The target is a spondin domain-containing protein from bacteria, and the sequence shown may be only one domain of it.

Target sequence: MRKVFVLSLLMAFAASHSRLEAQSNARYSVTVTNLTKGQTFTPLIFATHTPAVRIFAPGTQASPQLQVLAEEGDPAMLAALLRGMTAEVREVVVAPNFLSPAVTATFQIMSGGAFSQLSVAAMLIPTNDAFAGLSGLTLPMGFDPVVVDLLAYDSGTEINDERCASIPGPSFAECGGPGGGARAGRGEGAVTVHNGMHGVGDMTRPLRDWRGPVARVTVQRVQ

The binder is a nanobody, a single antibody domain of 122 residues that reaches its target mainly through three loops, CDR1, CDR2 and CDR3.

Starting design: QVQLQESGGGLVQAGGSLRLSCAASGNILMIFIMGWYRQAPGKEREFVASIRRRGSTNYADSVKGRFTISRDNAKNTVYLQMNSLKPEDTAVYYCAVKGPRDDPEGTYYTYWGQGTQVTVSS

Co-folded model of the target and the binder:
């Protein structure tokens, strides 16, 4: 009977050690598919963080850094903010390229321990201030993949006039060249779900519109 | 690949004005920031001014109130209006544009122009 007790302690010790390593360091593969017919994602930003971090929440005002991402497609200010939050944010990854309609790309990001959540954002172009977003997905502890679909959101920081003068980005056929950069007008609203193009400006609705989710994200622990 | 061409440099007397232009061309996906840097003989290149796509600007303290940056996004062109020029503004002025980077650290790529000489005589 004494040998069984010693064996039980050793197995409990080994299980505790394995749990501590899983809690401190984990590596995830994050695969993103653009589900839209005609919207391009600007460089994606990914962050692993504690539950105290919210890069956005529907019904709240967009941060200045989210505003820049949503209106200009530039993730760098949000990345710098998050990287400065070392107690709450484990890692920030910024995609090097745009993600075209129907294209899939895979990224890796570190997490573990208290950094139990993943957030993702990118602007949709050509739009005034629409972005694809995921705020605070619980990272899987095991190695089975988790699939989540991302909605598009209106940042509430610019009026959606859908005109070439107001939409940033590379050349679009509707514009005969690059989009402008003038704000369409001041948005004073909160972040809300964006259900698709309104068809009120220069953009070709059958090409640029979306319904429902705009991205599919597959998160899989690989270490 | 992005190509940058500056113009508008030259010789001017102190108190005078110049307007620099820089046109970006080539395979341009998106330009987040356009700006100007300068390098005087024997010194390191220093920041002068930058402008974001929506018009937000940033200036070096030494040029605030005298220089104005603007951009025309439809032409991918940035301008620097230089007023009340001083001999210490003498330098080669470089256009720079910043866009998405092939780097997970989230820094910008930066393309540089060839430079245009500005000489301010007393």
């Amino acid at each position: 009977m004494r040998k069984v007790f010693v064996l039980s302690l050793l197995m409990a010790f080994a299980a505790s050690h394995s749990r501590l390593e899983a809690q401190s360091n984990a590596r995830y593969s994050v695969t993103v598919t653009n589900l839209t017919k005609g919207q391009t994602f600007t460089p994606l930003i990914f962050a692993t963080h504690t539950p105290a971090v919210r890069i956005f929440a529907p019904g709240t005002q967009a941060s200045p850094q989210l505003q820049v991402l949503a209106e200009e497609g530039d993730p760098a200010m949000l990345a710098a903010l998050l990287r400065g939050m070392t107690a709450e944010v484990r890692e920030v990854v910024v995609a090097p390229n745009f993600l075209s309609p129907a294209v899939t790309a895979t990224f890796q990001i570190m997490s573990g321990g208290a950094f139990s959540q993943l957030s993702v954002a990118a602007m949709l172009i050509p739009t005034n201030d629409a972005f694809a977003g995921l705020s605070g997905l619980t990272l899987p502890m095991g190695f089975d993949p988790v699939v989540v679909d991302l909605l598009a959101y209106d940042s509430g920081t610019e009026i959606n006039d859908e005109r070439c003068a107001s939409i940033p980005g590379p050349s679009f056929a509707e514009c005969g060249g690059p989009g402008g950069g003038a704000r369409a007008g001041r948005g004073e609203g909160a972040v809300t779900v964006h259900n698709g193009m309104h068809g009120v400006g220069d953009m070709t609705r059958p090409l640029r519109d979306w319904r429902g989710p705009v991205a599919r994200v597959t998160v899989q622990r690989v270490q | 690949q992005v190509q940058l061409q500056e113009s508008g440099g030259g010789l001017v007397q102190a108190g005078g004005s110049l307007r620099l232009s820089c046109a970006a061309s080539g395979n341009i996906l998106m330009i987040f920031i356009m700006g100007w840097y300068r390098q005087a003989p024997g010194k390191e290149r220093e920041f002068v001014a930058s402008i974001r796509r929506r018009g937000s600007t940033n200036y070096a303290d030494s040029v605030k109130g005298r220089f104005t940056i603007s951009r025309d996004n439809a032409k991918n062109t940035v301008y620097l209006q230089m007023n009340s020029l001083k001999p210490e503004d003498t330098a080669v002025y470089y256009c720079a544009v910043k866009g998405p980077r092939d780097d997970p650290e989230g820094t910008y790529y930066t393309y540089w122009g060839q430079g245009t000489q500005v000489t301010v005589s007393s």

Residues are numbered sequentially along each chain, not by an antibody numbering scheme. Both the complexes and the verdicts on binding were computed, the verdicts being read from the modelled interfaces, and nothing here was measured.

In the starting model, all three loops touched the target. From CDR1, the binder's M30 lay against the target's F98, I125 and G169, and F32 against G73 and D74. CDR2 supplied three arginines in a row. R52 formed salt bridges with the target's E72 and D74. R53 rested on P168 and hydrogen-bonded to the backbone of G179. R54 formed salt bridges with E71 and E158 and hydrogen-bonded to several backbone positions, including those of S166 and G181. From CDR3, P100 touched P43, D102 touched P96, the backbone of P104 hydrogen-bonded to R83, and Y108 packed on D74 and A76 while hydrogen-bonding to D74. The surface under the nanobody was therefore mixed: acidic residues on a helix and the loop after it, with prolines, glycines and small nonpolar residues around them. Each candidate below was built on the incumbent, the best design so far.

The first candidate carried the mutation R52T. Its predicted affinity was far lower, so the starting design remained the incumbent. Position 52 is in CDR2, where the arginine had paired with the target's E72 and D74. With threonine, the model gave no trustworthy placement of the side chain on the target. A likely reason is charge: threonine is short and neutral, and cannot form a salt bridge with either acid.

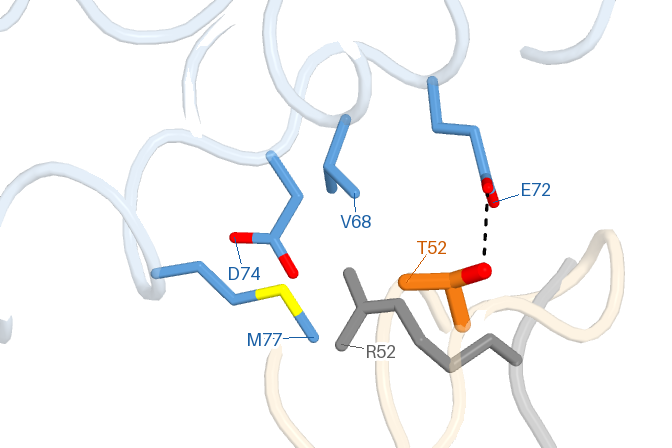
R52T in CDR2, with the old side chain in gray, the new one in orange and the target's E72 and D74 among the residues in blue. The close-ups each come from a single predicted structure, whose polar contacts are dashed; the text goes by what most predictions agree on, which may be fewer bonds.

The next candidate, R54Y, changed another CDR2 arginine. It scored below the incumbent in predicted binding, and the starting design was kept. R54 had been the busiest residue in the interface, with salt bridges to the target's E71 and E158, several hydrogen bonds to its backbone, and packing on E72, G181 and R183. Y54 had no contacts that could be relied on. Tyrosine can hydrogen-bond and pack, but it carries no positive charge, which probably mattered beside so many acids.

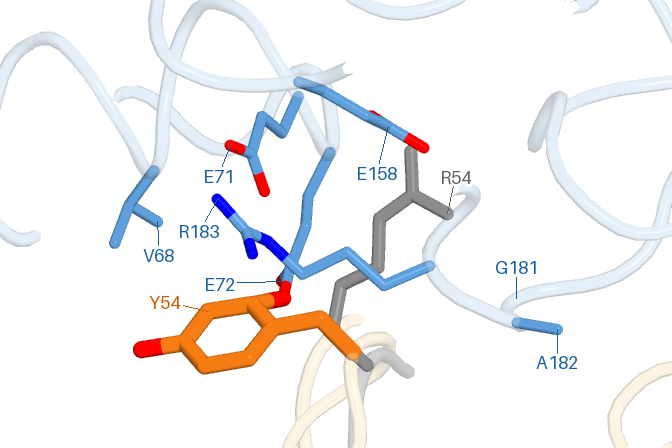
R54Y in CDR2, near the target's E71, E72, E158 and G181.

F32S altered CDR1. The predicted effect was strongly negative, and the incumbent stood. F32 had packed on the target's G73 and D74, in the loop that follows the acidic helix. No dependable position for S32 emerged. Serine is small and polar, so the simplest inference is that the broad aromatic surface covering this loop was lost.

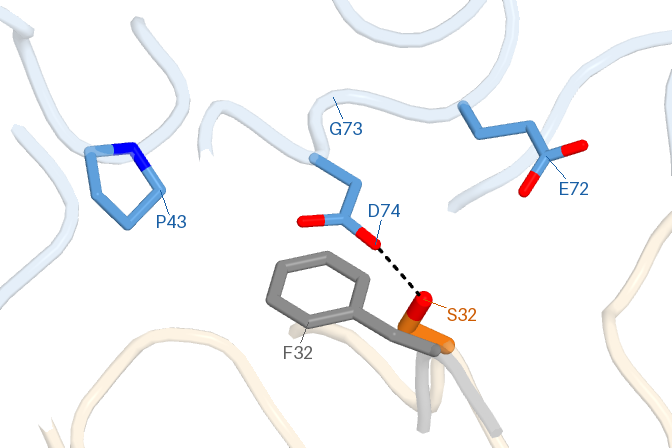
F32S in CDR1, beside the target's G73 and D74.

Y108W exchanged one aromatic residue for another in CDR3. By the score it was far inferior to the incumbent, which was not replaced. Y108 had hydrogen-bonded to the target's D74 and packed on D74 and A76, whereas W108 could not be placed with confidence. Tryptophan is bulkier and lacks tyrosine's hydroxyl group. Either difference might have counted, and with no reliable contacts the model cannot separate them.

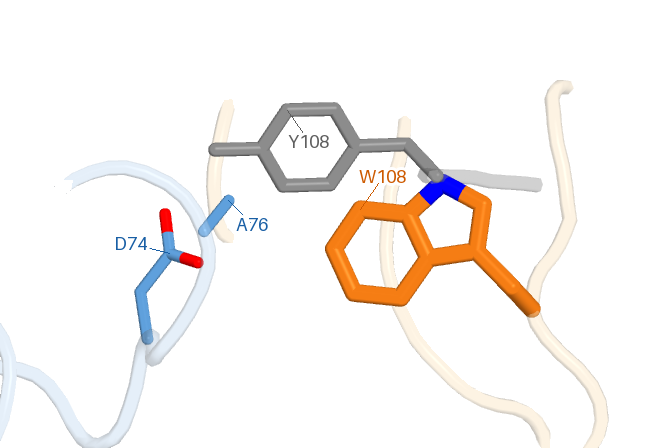
Y108W in CDR3, with the variant laid onto the earlier design's pose near the target's D74 and A76.

The next candidate combined M30N in CDR1 with R53D in CDR2. Together they were predicted to weaken binding greatly, and the starting design stayed in place. M30 had packed on the target's F98, I125 and G169; R53 had packed on P168 and hydrogen-bonded to the backbone of G179. Neither replacement settled into a trustworthy position. Asparagine is more polar than methionine, and aspartate brings a negative charge to a strongly acidic neighborhood, so either could have hurt. Because the two arrived together, the blame cannot be divided.

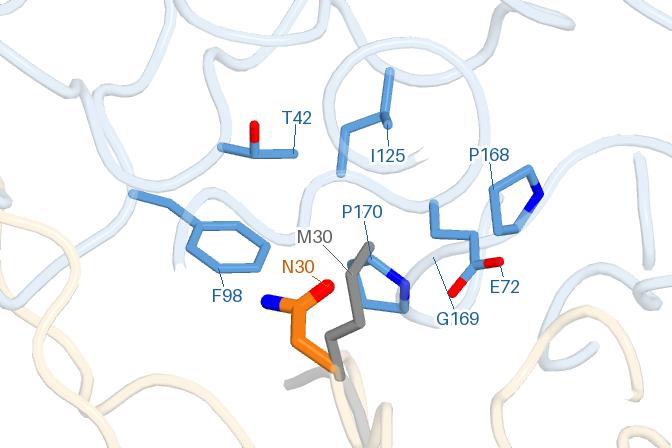
M30N in CDR1, with the variant laid onto the earlier design's pose near the target's F98, I125 and G169.

R54K returned to position 54, this time keeping the positive charge. It scored above the incumbent in predicted affinity and took its place, so later candidates carried K54. The lysine kept a salt bridge with the target's E158 and hydrogen bonds to the backbone of S166 and G181, and it packed on E71, E72, G181, A182 and R183. The arginine's salt bridge with E71 and its hydrogen bonds to the backbone of E71, N128 and A182 were gone. Elsewhere, the binder's L29 now packed on F98. On a simple tally the lysine did less than the arginine, so the contacts do not really explain the gain.

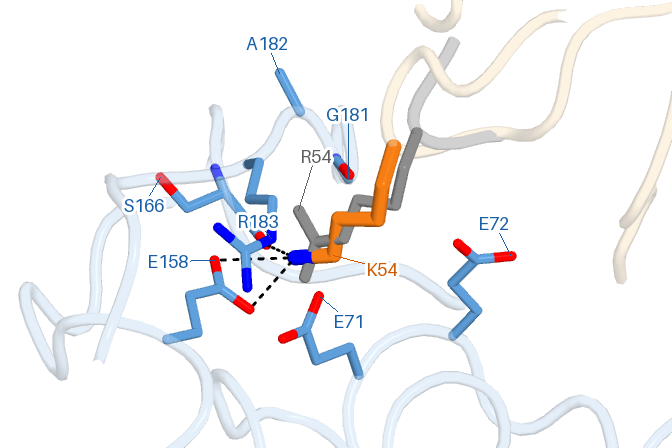
R54K in CDR2, among the target's E71, E72, E158, S166 and G181.

P100Y and Y108R were introduced together, both in CDR3. Predicted affinity was lower, and the K54 design remained the incumbent. Y100 reached both P43 and F98 on the target, where P100 had touched only P43. R108 formed a salt bridge with D74 but lost the tyrosine's packing on D74 and A76. Away from the mutations, K54 gave up its hydrogen bond to the backbone of G181. The lost aromatic packing at 108 may have contributed, but this pair cannot show which mutation did the harm.

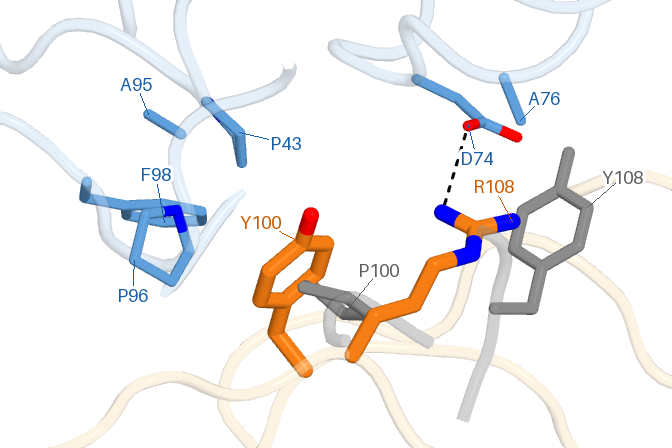
P100Y and Y108R in CDR3, with the old binder laid onto the new pose near the target's P43, D74, A76 and F98.

F32K put a charged residue at position 32 of CDR1. The candidate was far inferior by the score, and the incumbent was retained. F32 still packed on the target's G73 and D74 in the incumbent, while K32 had no contact that could be trusted. A positive charge close to D74 might look attractive on paper. The prediction suggests that it did not make up for the lost aromatic surface, which is also the simplest reading of the serine at this position.

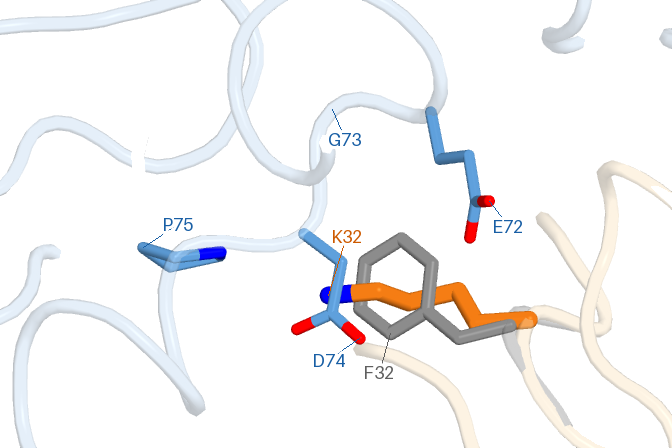
F32K in CDR1, with the variant laid onto the earlier design's pose near the target's E72, G73 and D74.

P100R tested position 100 of CDR3 by itself. Its predicted affinity was far lower, leaving the incumbent unchanged. The proline had made a modest contact with the target's P43, and the arginine found no reliable position. The nearby target surface includes P43, P96 and F98, which are nonpolar, so a long charged side chain was probably a poor match.

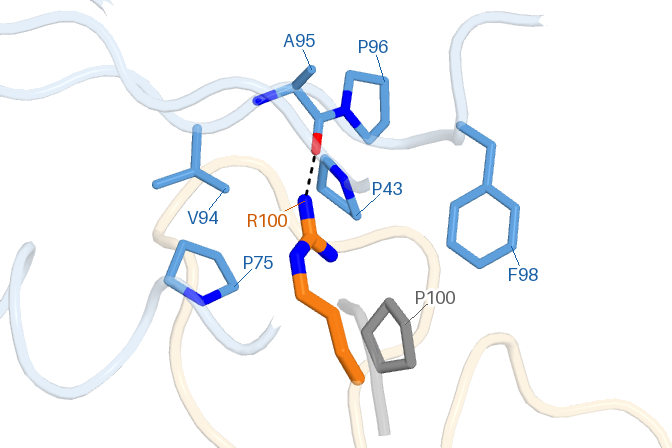
P100R in CDR3, near the target's P43, P96 and F98.

K54I removed the charge from position 54 in CDR2. It was predicted to weaken binding, and K54 was kept. I54 still packed on the target's E71, E72 and R183, and its backbone hydrogen-bonded to E72. The lysine's salt bridge with E158 and its hydrogen bonds to the backbone of S166 and G181 disappeared. There were gains nearby, as the binder's R53 packed on E72 and its N73 reached G181, but P100 lost its contact with P43. Isoleucine can fill space but cannot pair with an acid, which plausibly accounts for the drop.

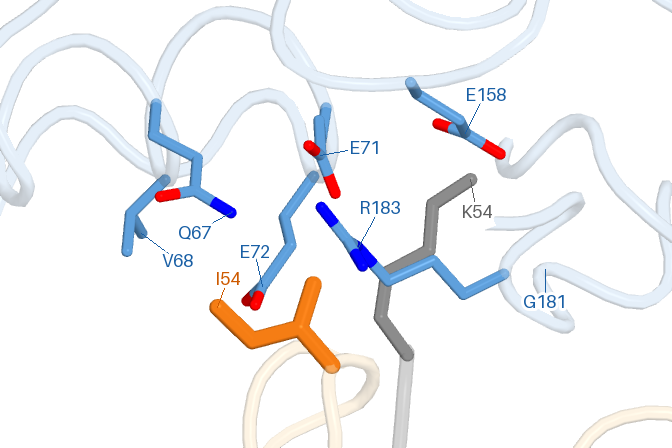
K54I in CDR2, near the target's E71, E72, E158 and G181.

F32W in CDR1 and D102I in CDR3 came as a pair. The pair was superior to the incumbent by the score, and both mutations were carried forward. W32 packed on the target's P43, G73, D74 and P75, and its side chain hydrogen-bonded to the backbone of E72, so it covered more than F32 had. D102 had made only a glancing contact with P96; I102 packed on P43, P75, A76 and V94. P100 lost its contact with P43. Larger aromatic and nonpolar surfaces suit these target residues, but the model does not reveal how much of the predicted gain belongs to each mutation.

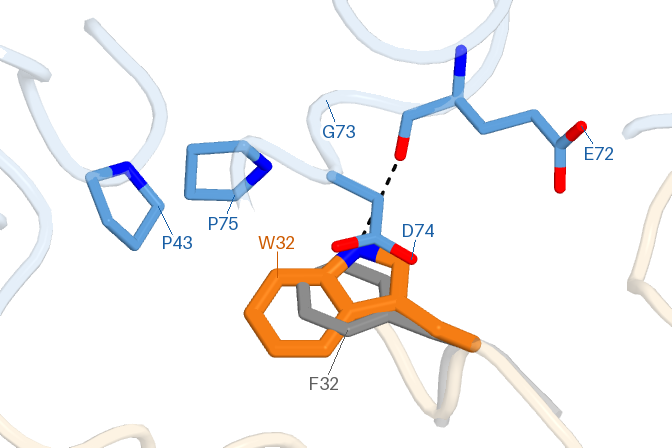
F32W in CDR1, around the target's P43, E72, G73, D74 and P75.

R52T appeared again, now with Y108R. The predicted effect was strongly negative, and the incumbent with W32, K54 and I102 was kept. R52 had packed on the target's E72 and formed salt bridges with E72 and D74; T52 held no steady contact. R108 formed a salt bridge with D74 and packed on A76, replacing the tyrosine's hydrogen bond and wider packing. Other contacts faded too, including a backbone hydrogen bond between the binder's P104 and the target's V94. The lost charge at 52 is a likely contributor, since R52T had also done badly alone, but the share due to Y108R is unknown.

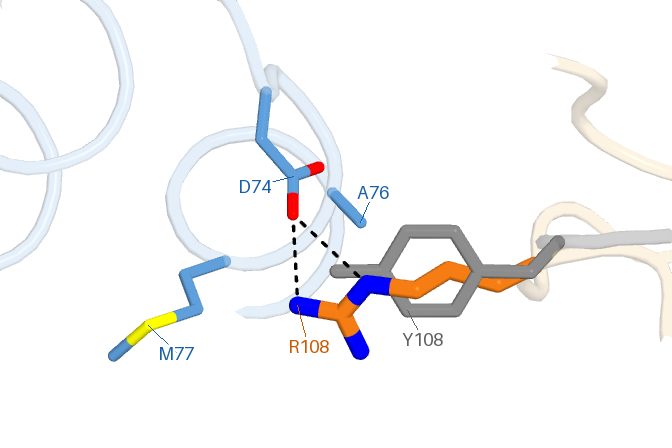
Y108R in CDR3, near the target's D74 and A76.

K54E reversed the charge at position 54. The candidate scored far below the incumbent in predicted binding and was not adopted. K54 had formed a salt bridge with the target's E158, hydrogen-bonded to the backbone of S166 and packed on several neighbors, including E71 and E72. E54 had no placement worth trusting. A negative side chain facing three glutamates would be expected to meet repulsion.

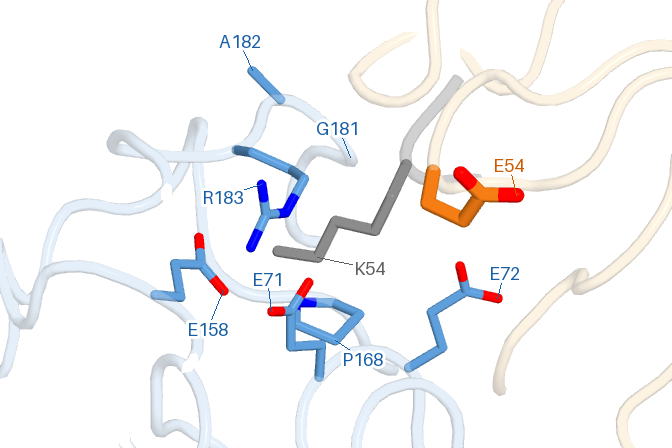
K54E in CDR2, facing the target's E71, E72 and E158.

I102V and Y108V were made together in CDR3. Predicted affinity fell far below that of the incumbent, which therefore stayed. I102 had packed on the target's P43, P75, A76 and V94, but V102 kept only V94. V108 kept packing on A76 and lost both the hydrogen bond and the packing with D74. P100 gained F98, while the backbone hydrogen bond between P104 and V94 was lost. Valine is smaller than either original residue, so reduced contact is a reasonable explanation for the pair as a whole, though not for either mutation alone.

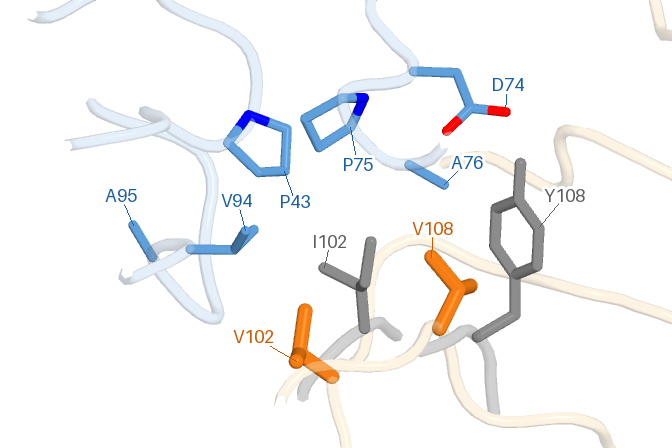
I102V and Y108V in CDR3, near the target's D74, P75, A76 and V94.

G106I replaced a CDR3 glycine that had only grazed the target's A76, A79 and V94. It was predicted to weaken binding severely, and G106 was retained. I106 made no lasting contact of its own. The neighbors changed as well: I102 lost P43 and A76, and P104 lost its backbone hydrogen bond with V94, although P100 gained F98. Isoleucine is much bulkier than glycine and may have disturbed the loop, but the contacts alone do not establish that.

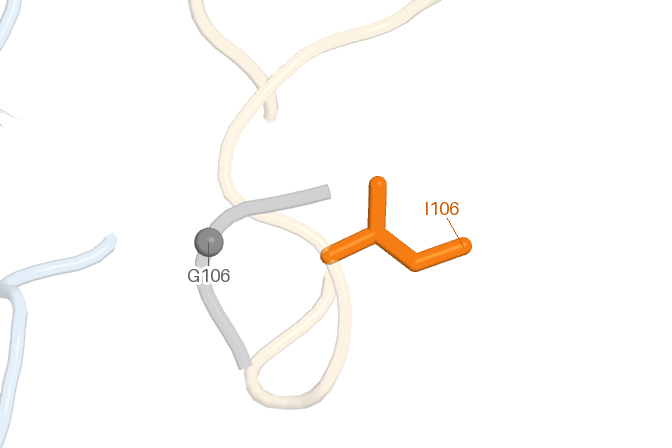
G106I in CDR3, with the old binder laid onto the new pose and no target residue close enough to be drawn.

R53L changed the middle arginine of CDR2. It was predicted to strengthen binding by a large margin and became the new incumbent. R53 had packed on the target's P168 and hydrogen-bonded to the backbone of G179. L53 gave up that hydrogen bond but packed on E72, P168 and G181. K54 lost its packing on A182. A compact nonpolar side chain seems to suit the proline and glycine here better than a charged one, though a contact list this similar does not fully explain so large a gain.

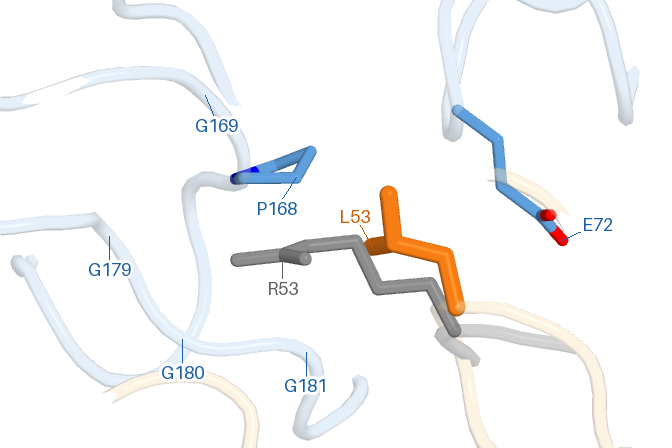
R53L in CDR2, near the target's E72, P168, G179 and G181.

The best design overall therefore carried F32W, R53L, R54K and D102I, and its predicted affinity was far higher than that of the starting design. The model of its interface was a confident one, but whether it binds in reality is unknown.

Final design: QVQLQESGGGLVQAGGSLRLSCAASGNILMIWIMGWYRQAPGKEREFVASIRLKGSTNYADSVKGRFTISRDNAKNTVYLQMNSLKPEDTAVYYCAVKGPRIDPEGTYYTYWGQGTQVTVSS

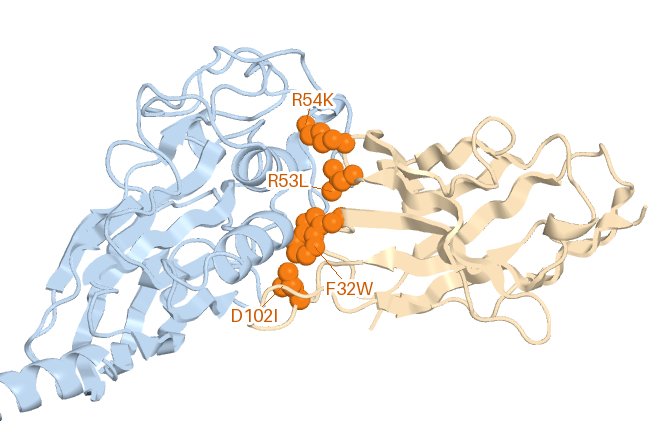
The whole final complex, with the target in pale blue, the binder in pale orange and the side chains that differ from the start as orange spheres.

Taken together, the predictions favored a binder that meets this target's acids with positive charge and its nonpolar patches with well-fitted nonpolar or aromatic groups. In CDR2, they favored arginine at 52, facing E72 and D74; threonine did far worse alone and again in a pair. At 54 they favored a positive residue near E71, E72 and E158, with lysine ahead of arginine, neutral tyrosine and isoleucine behind, and glutamate far behind. Between them, position 53 favored leucine against P168 and G181. Aspartate there was tested only alongside M30N, so its own effect is unsettled.

In CDR1, position 32 favored a broad aromatic residue over G73 and D74, since serine and lysine both did far worse. Tryptophan belonged to a favorable pair with D102I, so its separate advantage over phenylalanine is unproven. The same doubt applies to isoleucine at 102, whose contacts with P75, A76 and V94 at least fit a nonpolar side chain.

In CDR3, the predictions favored keeping Y108, which both packs and hydrogen-bonds at D74. Tryptophan failed there alone, while arginine and valine appeared only in unfavorable pairs. They also favored keeping P100 over arginine and G106 over isoleucine. The changes to avoid, on this evidence, are losing the positive charge at 52 or 54, placing a negative charge at 54, giving up the aromatic ring at 32, and adding bulk at 106.